# Minibinder variants against a HIT family protein

The target is a HIT family protein from Desulfovibrionaceae.

Target sequence: MKHACIFCRIAAGEIPCTVLDESEHLLAILDVNPAFPGHTLIIPRAHEENIFRADTSVGAELLDMMRRVGAAVTEATGATGLNIIQNNGRSAWQTVDHLHWHLIPRREGDGFEPWKPGIYDSHTQMKTMAEKIRAAMVRRRQG

Starting binder sequence: SPKFDLREFKNSLVYANYYARMGDADNAERVMKAILRDHFPDPKERAAMARIFERILERVRAAN

Folding the sequences together gives this model.
Amino acid sequence: MKHACIFCRIAAGEIPCTVLDESEHLLAILDVNPAFPGHTLIIPRAHEENIFRADTSVGAELLDMMRRVGAAVTEATGATGLNIIQNNGRSAWQTVDHLHWHLIPRREGDGFEPWKPGIYDSHTQMKTMAEKIRAAMVRRRQG
Amino acid sequence: SPKFDLREFKNSLVYANYYARMGDADNAERVMKAILRDHFPDPKERAAMARIFERILERVRAAN
Repeated sequence: MKHACIFCRIAAGEIPCTVLDESEHLLAILDVNPAFPGHTLIIPRAHEENIFRADTSVGAELLDMMRRVGAAVTEATGATGLNIIQNNGRSAWQTVDHLHWHLIPRREGDGFEPWKPGIYDSHTQMKTMAEKIRAAMVRRRQG
Repeated sequence: SPKFDLREFKNSLVYANYYARMGDADNAERVMKAILRDHFPDPKERAAMARIFERILERVRAAN
């Protein structure tokens, strides 16, 4: 637990929230500043800053909660789509440094567009990027 | 001792403001007490912030 972290305080039951679901390692709560009504957060009880520090042993528990809570949010809101978004770092709009997933109910024409697509300038540029990523993956397996 | 972290303070304020806006003075106060404990270890600064929070709570209670 990290004492100054609002999500740690919520997970400990010290700060009230609207709980939708609980499991051994995870908590699902309503976002108090929703993108749309029904916007939900899935929060690990343990404090991890981002996905790169996450305990992979809870992966099945996480997928199970995403499926159950995501289906319920979609049904209750009448949404026709669902975003599941996890942000890492300030440049990716992570404002709370406690790992969490957003479940955001969506409808056609609701005005929410998460990114603007781009293009590579050449096949060589794309191939070079792929080579850099693969090389980094090799280094991380060896280290 | 942890330094004052403006980001963590603002993240906690989101919940205090949420309950205040909802007219839920009791839960707003619960969050405000946690903020004072977690982010204002200096007694003088904590007392000053507590007075600001008390005025906010008075307005919330009077309106609801």

All structures and changes in binding described here are computed predictions, and none has been checked by experiment.

Mutant 1. V14Y is predicted to be harmful. Val14, in the binder's first helix, only grazes target Val32 and Asn33, and tyrosine does no more. The larger ring gains no packing, although the contacts do not show why it costs anything. The starting design remains the parent.

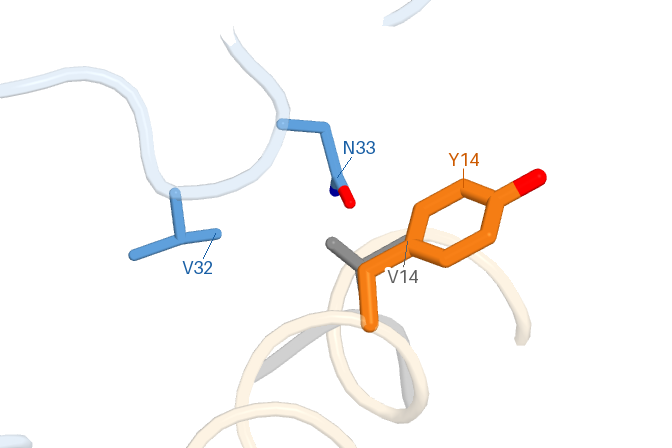
V14Y beside target Val32 and Asn33, with the old side chain in gray, the new one in orange and the target's residues in blue. Only one of the repeated predictions is pictured each time, with dashes for its possible hydrogen bonds; the text follows the consensus of the predictions, so the two can differ.

Mutant 2. With R21P, predicted binding is much weaker. Binder Arg21 makes only glancing contact with target Val32 and Asn33, yet the mutant cannot be placed reliably on the target. Proline lacks the backbone NH that a helix uses for hydrogen bonding, so a disturbed first helix is the likely cause. The edit is dropped.

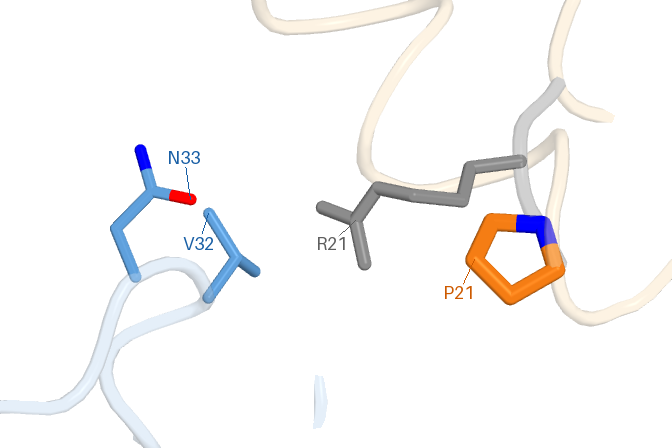
R21P laid onto the parent's pose, near target Val32 and Asn33.

Mutant 3. Y19E+V31F is predicted to be very harmful. In the parent, Tyr19 of the first helix lies against target Pro16 and hydrogen-bonds to its backbone, while Val31 of the second helix meets target Ile15. The mutant has no dependable pose. Glutamate may suit this nonpolar stretch of loop poorly, or phenylalanine may crowd it. Neither edit is kept.

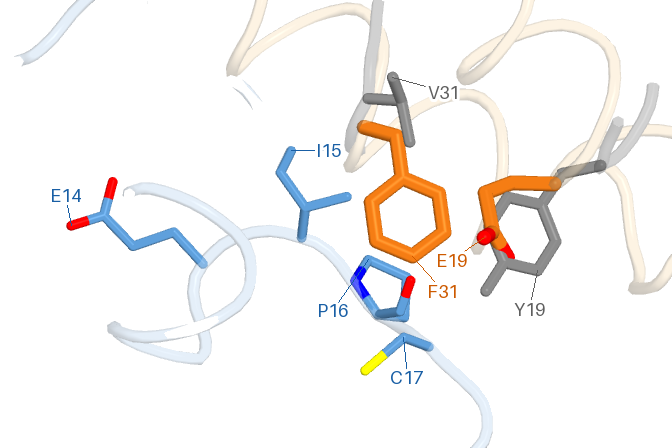
Y19E+V31F overlaid on the parent's pose, with target Glu14, Ile15, Pro16 and Cys17.

Mutant 4. N11M+V31I weakens predicted binding sharply. In the first helix, Met11 keeps the contact that Asn11 makes with target Val96 and adds target Ile6, but gives up the hydrogen bond to the backbone of target Thr95. Binder Arg7 loses its own bond to that backbone, and binder Arg37 its salt bridge to target Glu14. Ile31 still rests on target Ile15. The lost polar contacts may outweigh the added packing, and the parent stands.

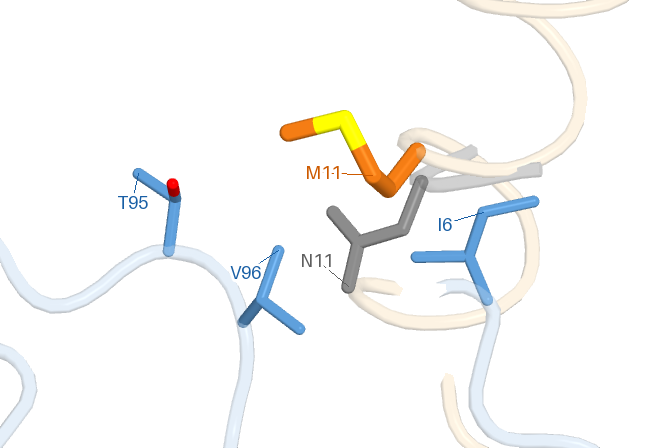
N11M with target Ile6, Thr95 and Val96.

Mutant 5. Predicted binding is far weaker for Y15E+R21K. The parent's Tyr15 reaches from the first helix into a hydrophobic patch of target Ile6, Ile10 and Val32, whereas its Arg21 is peripheral. No convincing complex emerges. Putting a carboxylate into that patch is a likelier cause than the conservative lysine edit, though neither is tested alone. Both are discarded.

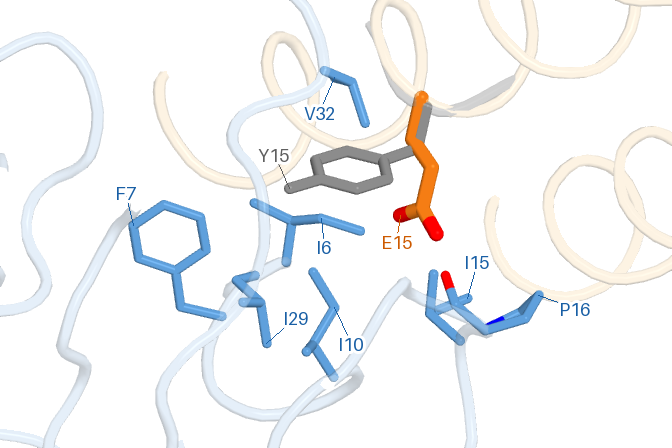
Y15E on the parent's pose, among target residues including Ile6, Phe7, Ile10 and Val32.

Mutant 6. E8K+Y18H is predicted to be helpful. Both edits lie in the first helix. Glu8 sits near target Asp97, another negative charge; Lys8 removes that pairing, lies against target Ala4 and hydrogen-bonds to the backbone of target His3. Binder Pro2 and Asp38 also pick up contacts with His3. His18 meets target Val32 as tyrosine does. The contacts point toward the charge reversal, but the credit cannot be divided. This mutant becomes the parent.

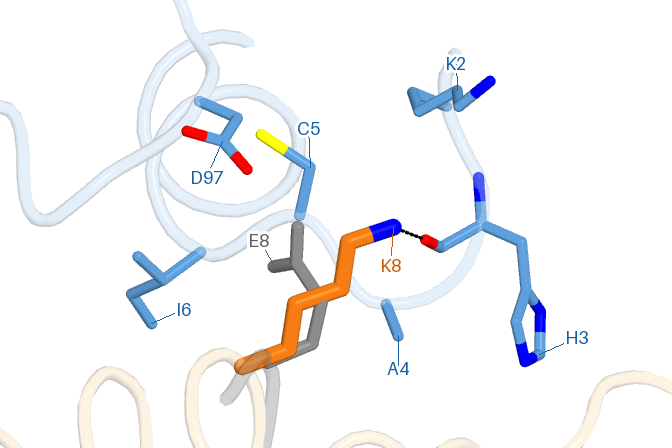
E8K with target Lys2, His3, Ala4 and Asp97.

Mutant 7. D38S strengthens predicted binding. Asp38, in the second helix, has a salt bridge to target Arg9, packing with target Ala4 and a backbone hydrogen bond to target His3. Ser38 simply rests against His3. Binder Arg37 now makes a backbone bond to His3 and is no longer close to the positive Arg9, while binder Arg7 adds packing with target Thr95. Binder Pro2 and Lys8 lose their His3 contacts. The gains apparently outweigh these losses, salt bridge included, and the edit is carried forward.

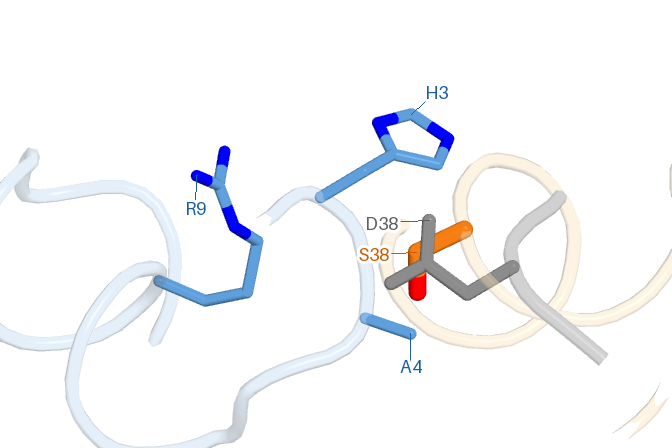
D38S with target His3, Ala4 and Arg9.

Mutant 8. R7L+Y19A is predicted to be severely harmful. The parent's Arg7, in the first helix, forms a salt bridge with target Asp97 and hydrogen-bonds to the backbone of target Gln94 and Thr95. Its Tyr19 bonds to the backbone of target Pro16 and Cys17. Leucine and alanine side chains can make none of these bonds, which may be why the mutant finds no reliable placement. The parent is unchanged.

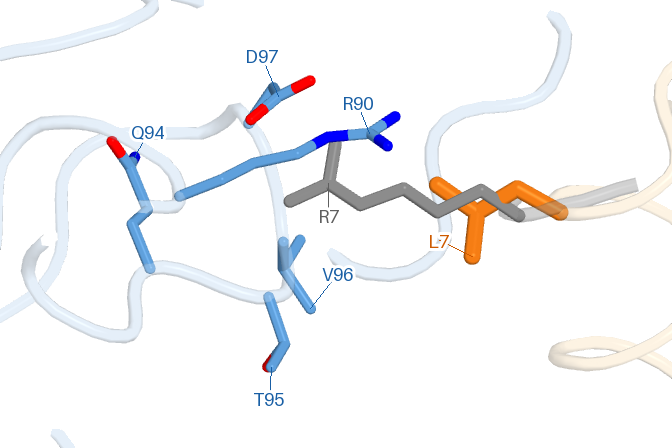
R7L laid onto the parent's pose, with target Arg90, Gln94, Thr95, Val96 and Asp97.

Mutant 9. For N11M+Y19L, predicted binding is much weaker. Binder Asn11 and Tyr19 both hydrogen-bond to the target's loop backbone, the former at Thr95 and the latter at Pro16 and Cys17. With both replaced, the pose is uncertain. Hydrophobic bulk seems a poor substitute for these bonds, though the share of each edit is unknown. Neither is retained.

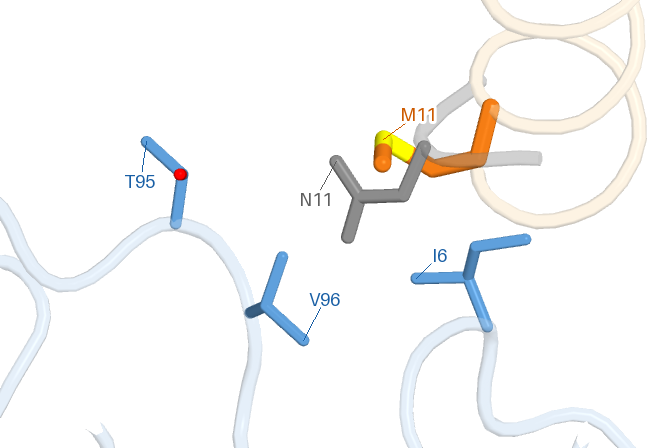
N11M overlaid on the parent's pose, beside target Ile6, Thr95 and Val96.

Mutant 10. R21E+V31A brings a large predicted loss of binding. Binder Val31 covers target Ile15 and Pro16, and alanine would probably leave a gap there. Glu21 reverses a binder charge at the rim, near target Val32 and Asn33. No trustworthy complex is available to show which matters more, and both edits are dropped.

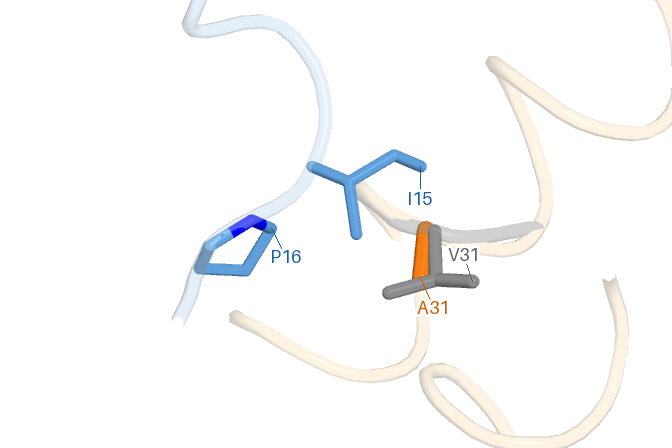
V31A on the parent's pose, with target Ile15 and Pro16.

Mutant 11. V14Y+R37F is predicted to be very harmful. In the second helix, Phe37 lies against target Arg9 but forfeits arginine's salt bridge to target Glu14 and backbone bond to target His3. Tyr14 again only skims target Val32 and Asn33. V14Y is already unfavorable alone in mutant 1, so the loss cannot all be assigned to position 37. The parent stays.

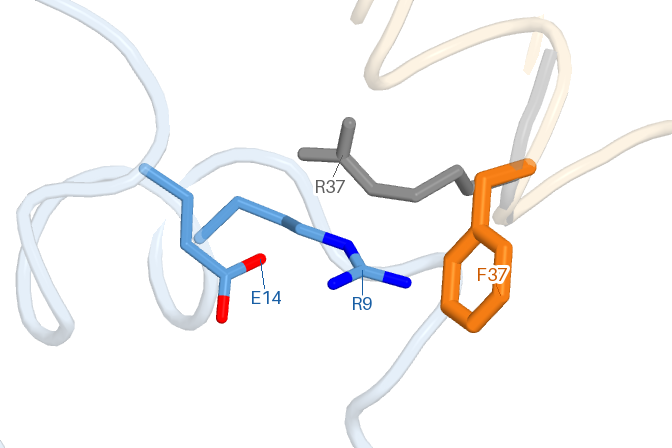
R37F with target Arg9 and Glu14.

Mutant 12. R30K is predicted to be harmless, with binding about unchanged. In this parent, Arg30 of the second helix only brushes target Glu14 and Pro16, and lysine does likewise with the same charge. Binder Arg37 loses its backbone bond to target His3 at no evident cost. The edit offers no gain and is not kept.

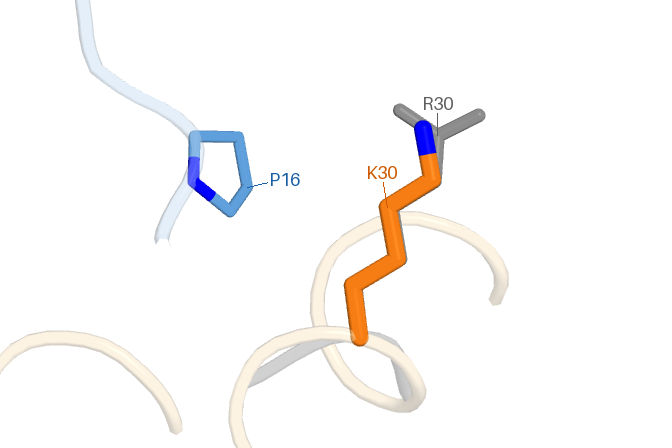
R30K near target Pro16.

Mutant 13. With H39F, predicted binding is weaker. Either ring at this second-helix position sits against target Ala4. Binder Arg37 and Ser38, however, lose their contacts with target His3, while binder Asn11 gains one with target Ile6. Phenylalanine may slightly unsettle the fit around the target's N-terminal loop. The parent keeps His39.

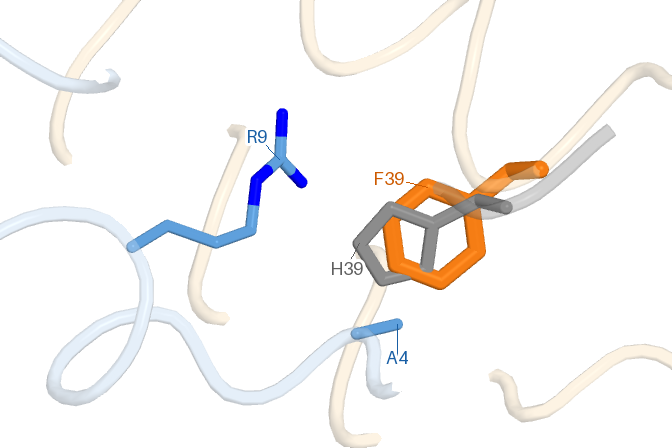
H39F with target Ala4 and Arg9.

Mutant 14. V14T+V31T leaves predicted binding about the same. Thr14 stays at the fringe of target Val32 and Asn33, and Thr31 keeps the packing with target Ile15, though not with Pro16. Threonine closely matches valine in size and branching, which may explain why it is tolerated when the other mutants at these positions fare worse. The parent retains both valines.

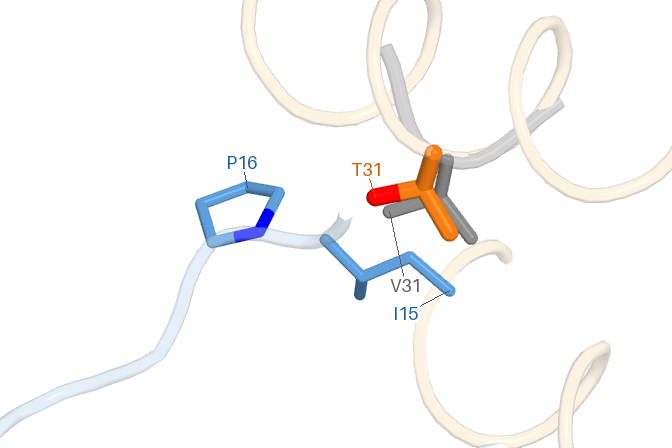
V31T with target Ile15 and Pro16.

Mutant 15. N27V is predicted to be strongly harmful. Asn27, in the second helix, sits against target Pro16, which valine hardly reaches. Binder Tyr19 also loses its bond to target Cys17, binder Arg37 its salt bridge to target Glu14, and binder Lys8 its contact with target Ala4. Binder His39 gains a bond to the Ala4 backbone. Such scattered changes suggest that the whole binder shifts, and the edit is dropped.

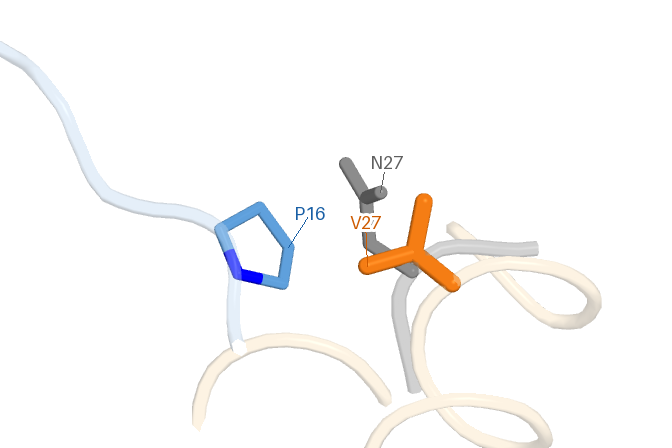
N27V beside target Pro16.

Mutant 16. A34V+S38V makes predicted binding stronger. In the second helix, Ala34 contacts only target Ile15, while Val34 also reaches target Arg9 and Glu14. Val38 keeps serine's contact with target His3 and adds target Ala4. Binder Arg37 loses its backbone bond to His3 and again lies near the positive Arg9. Fuller packing probably outweighs these costs, although neither valine is tested alone. Both edits are kept.

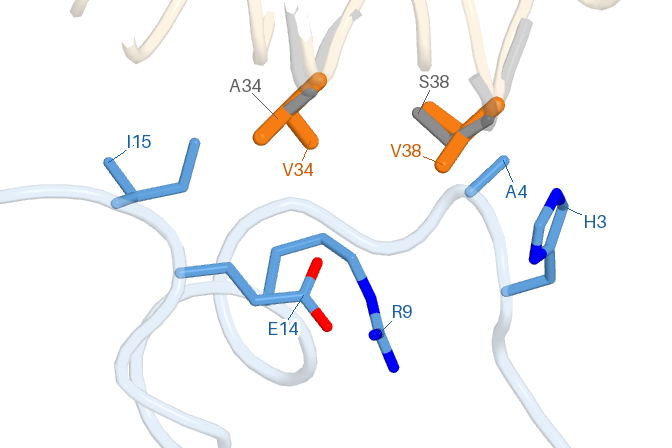
A34V+S38V with target His3, Ala4, Arg9, Glu14 and Ile15.

Mutant 16 is the best design overall. It differs from the start by E8K+Y18H+A34V+D38V, its interface is modelled with confidence, and its predicted binding is much stronger.

Final binder sequence: SPKFDLRKFKNSLVYANHYARMGDADNAERVMKVILRVHFPDPKERAAMARIFERILERVRAAN

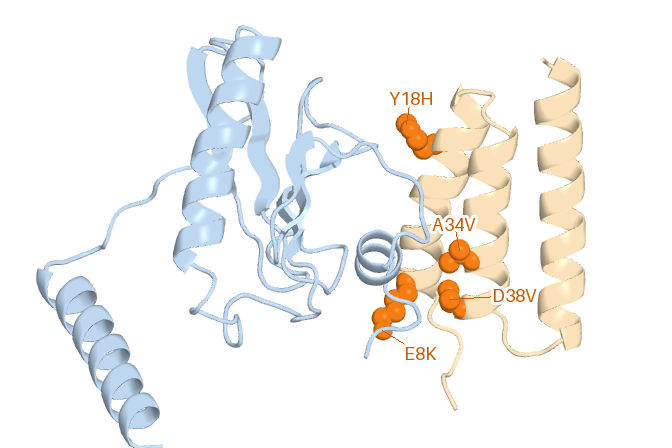
The final complex, with the target in pale blue, the binder in pale orange and the side chains that differ from the start as orange spheres.

The predictions favor a binder that covers the target's hydrophobic patch and hydrogen-bonds to the loop backbone around it. On the first helix, Tyr15 supplies an aromatic ring for target Ile6, Ile10, Ile15 and Val32. Binder Arg7 and Asn11 provide polar groups for the target loop from Gln94 to Asp97, and binder Tyr19 does so for target Pro16 and Cys17. The support for these four comes from contacts and paired edits. Lysine at binder position 8, together with histidine at 18, is preferred to the original glutamate and tyrosine.

On the second helix, the predictions favor Asn27 against target Pro16, a valine-sized residue at 31, compact hydrophobic side chains at 34 and 38, Arg37 paired with target Glu14, and histidine over phenylalanine at 39. They argue against proline within the first helix, a bulky ring at binder position 14, acidic side chains facing the hydrophobic patch or target Asp97, and trading hydrogen bonds to the loops around target Thr95 and Pro16 for hydrophobic contact alone.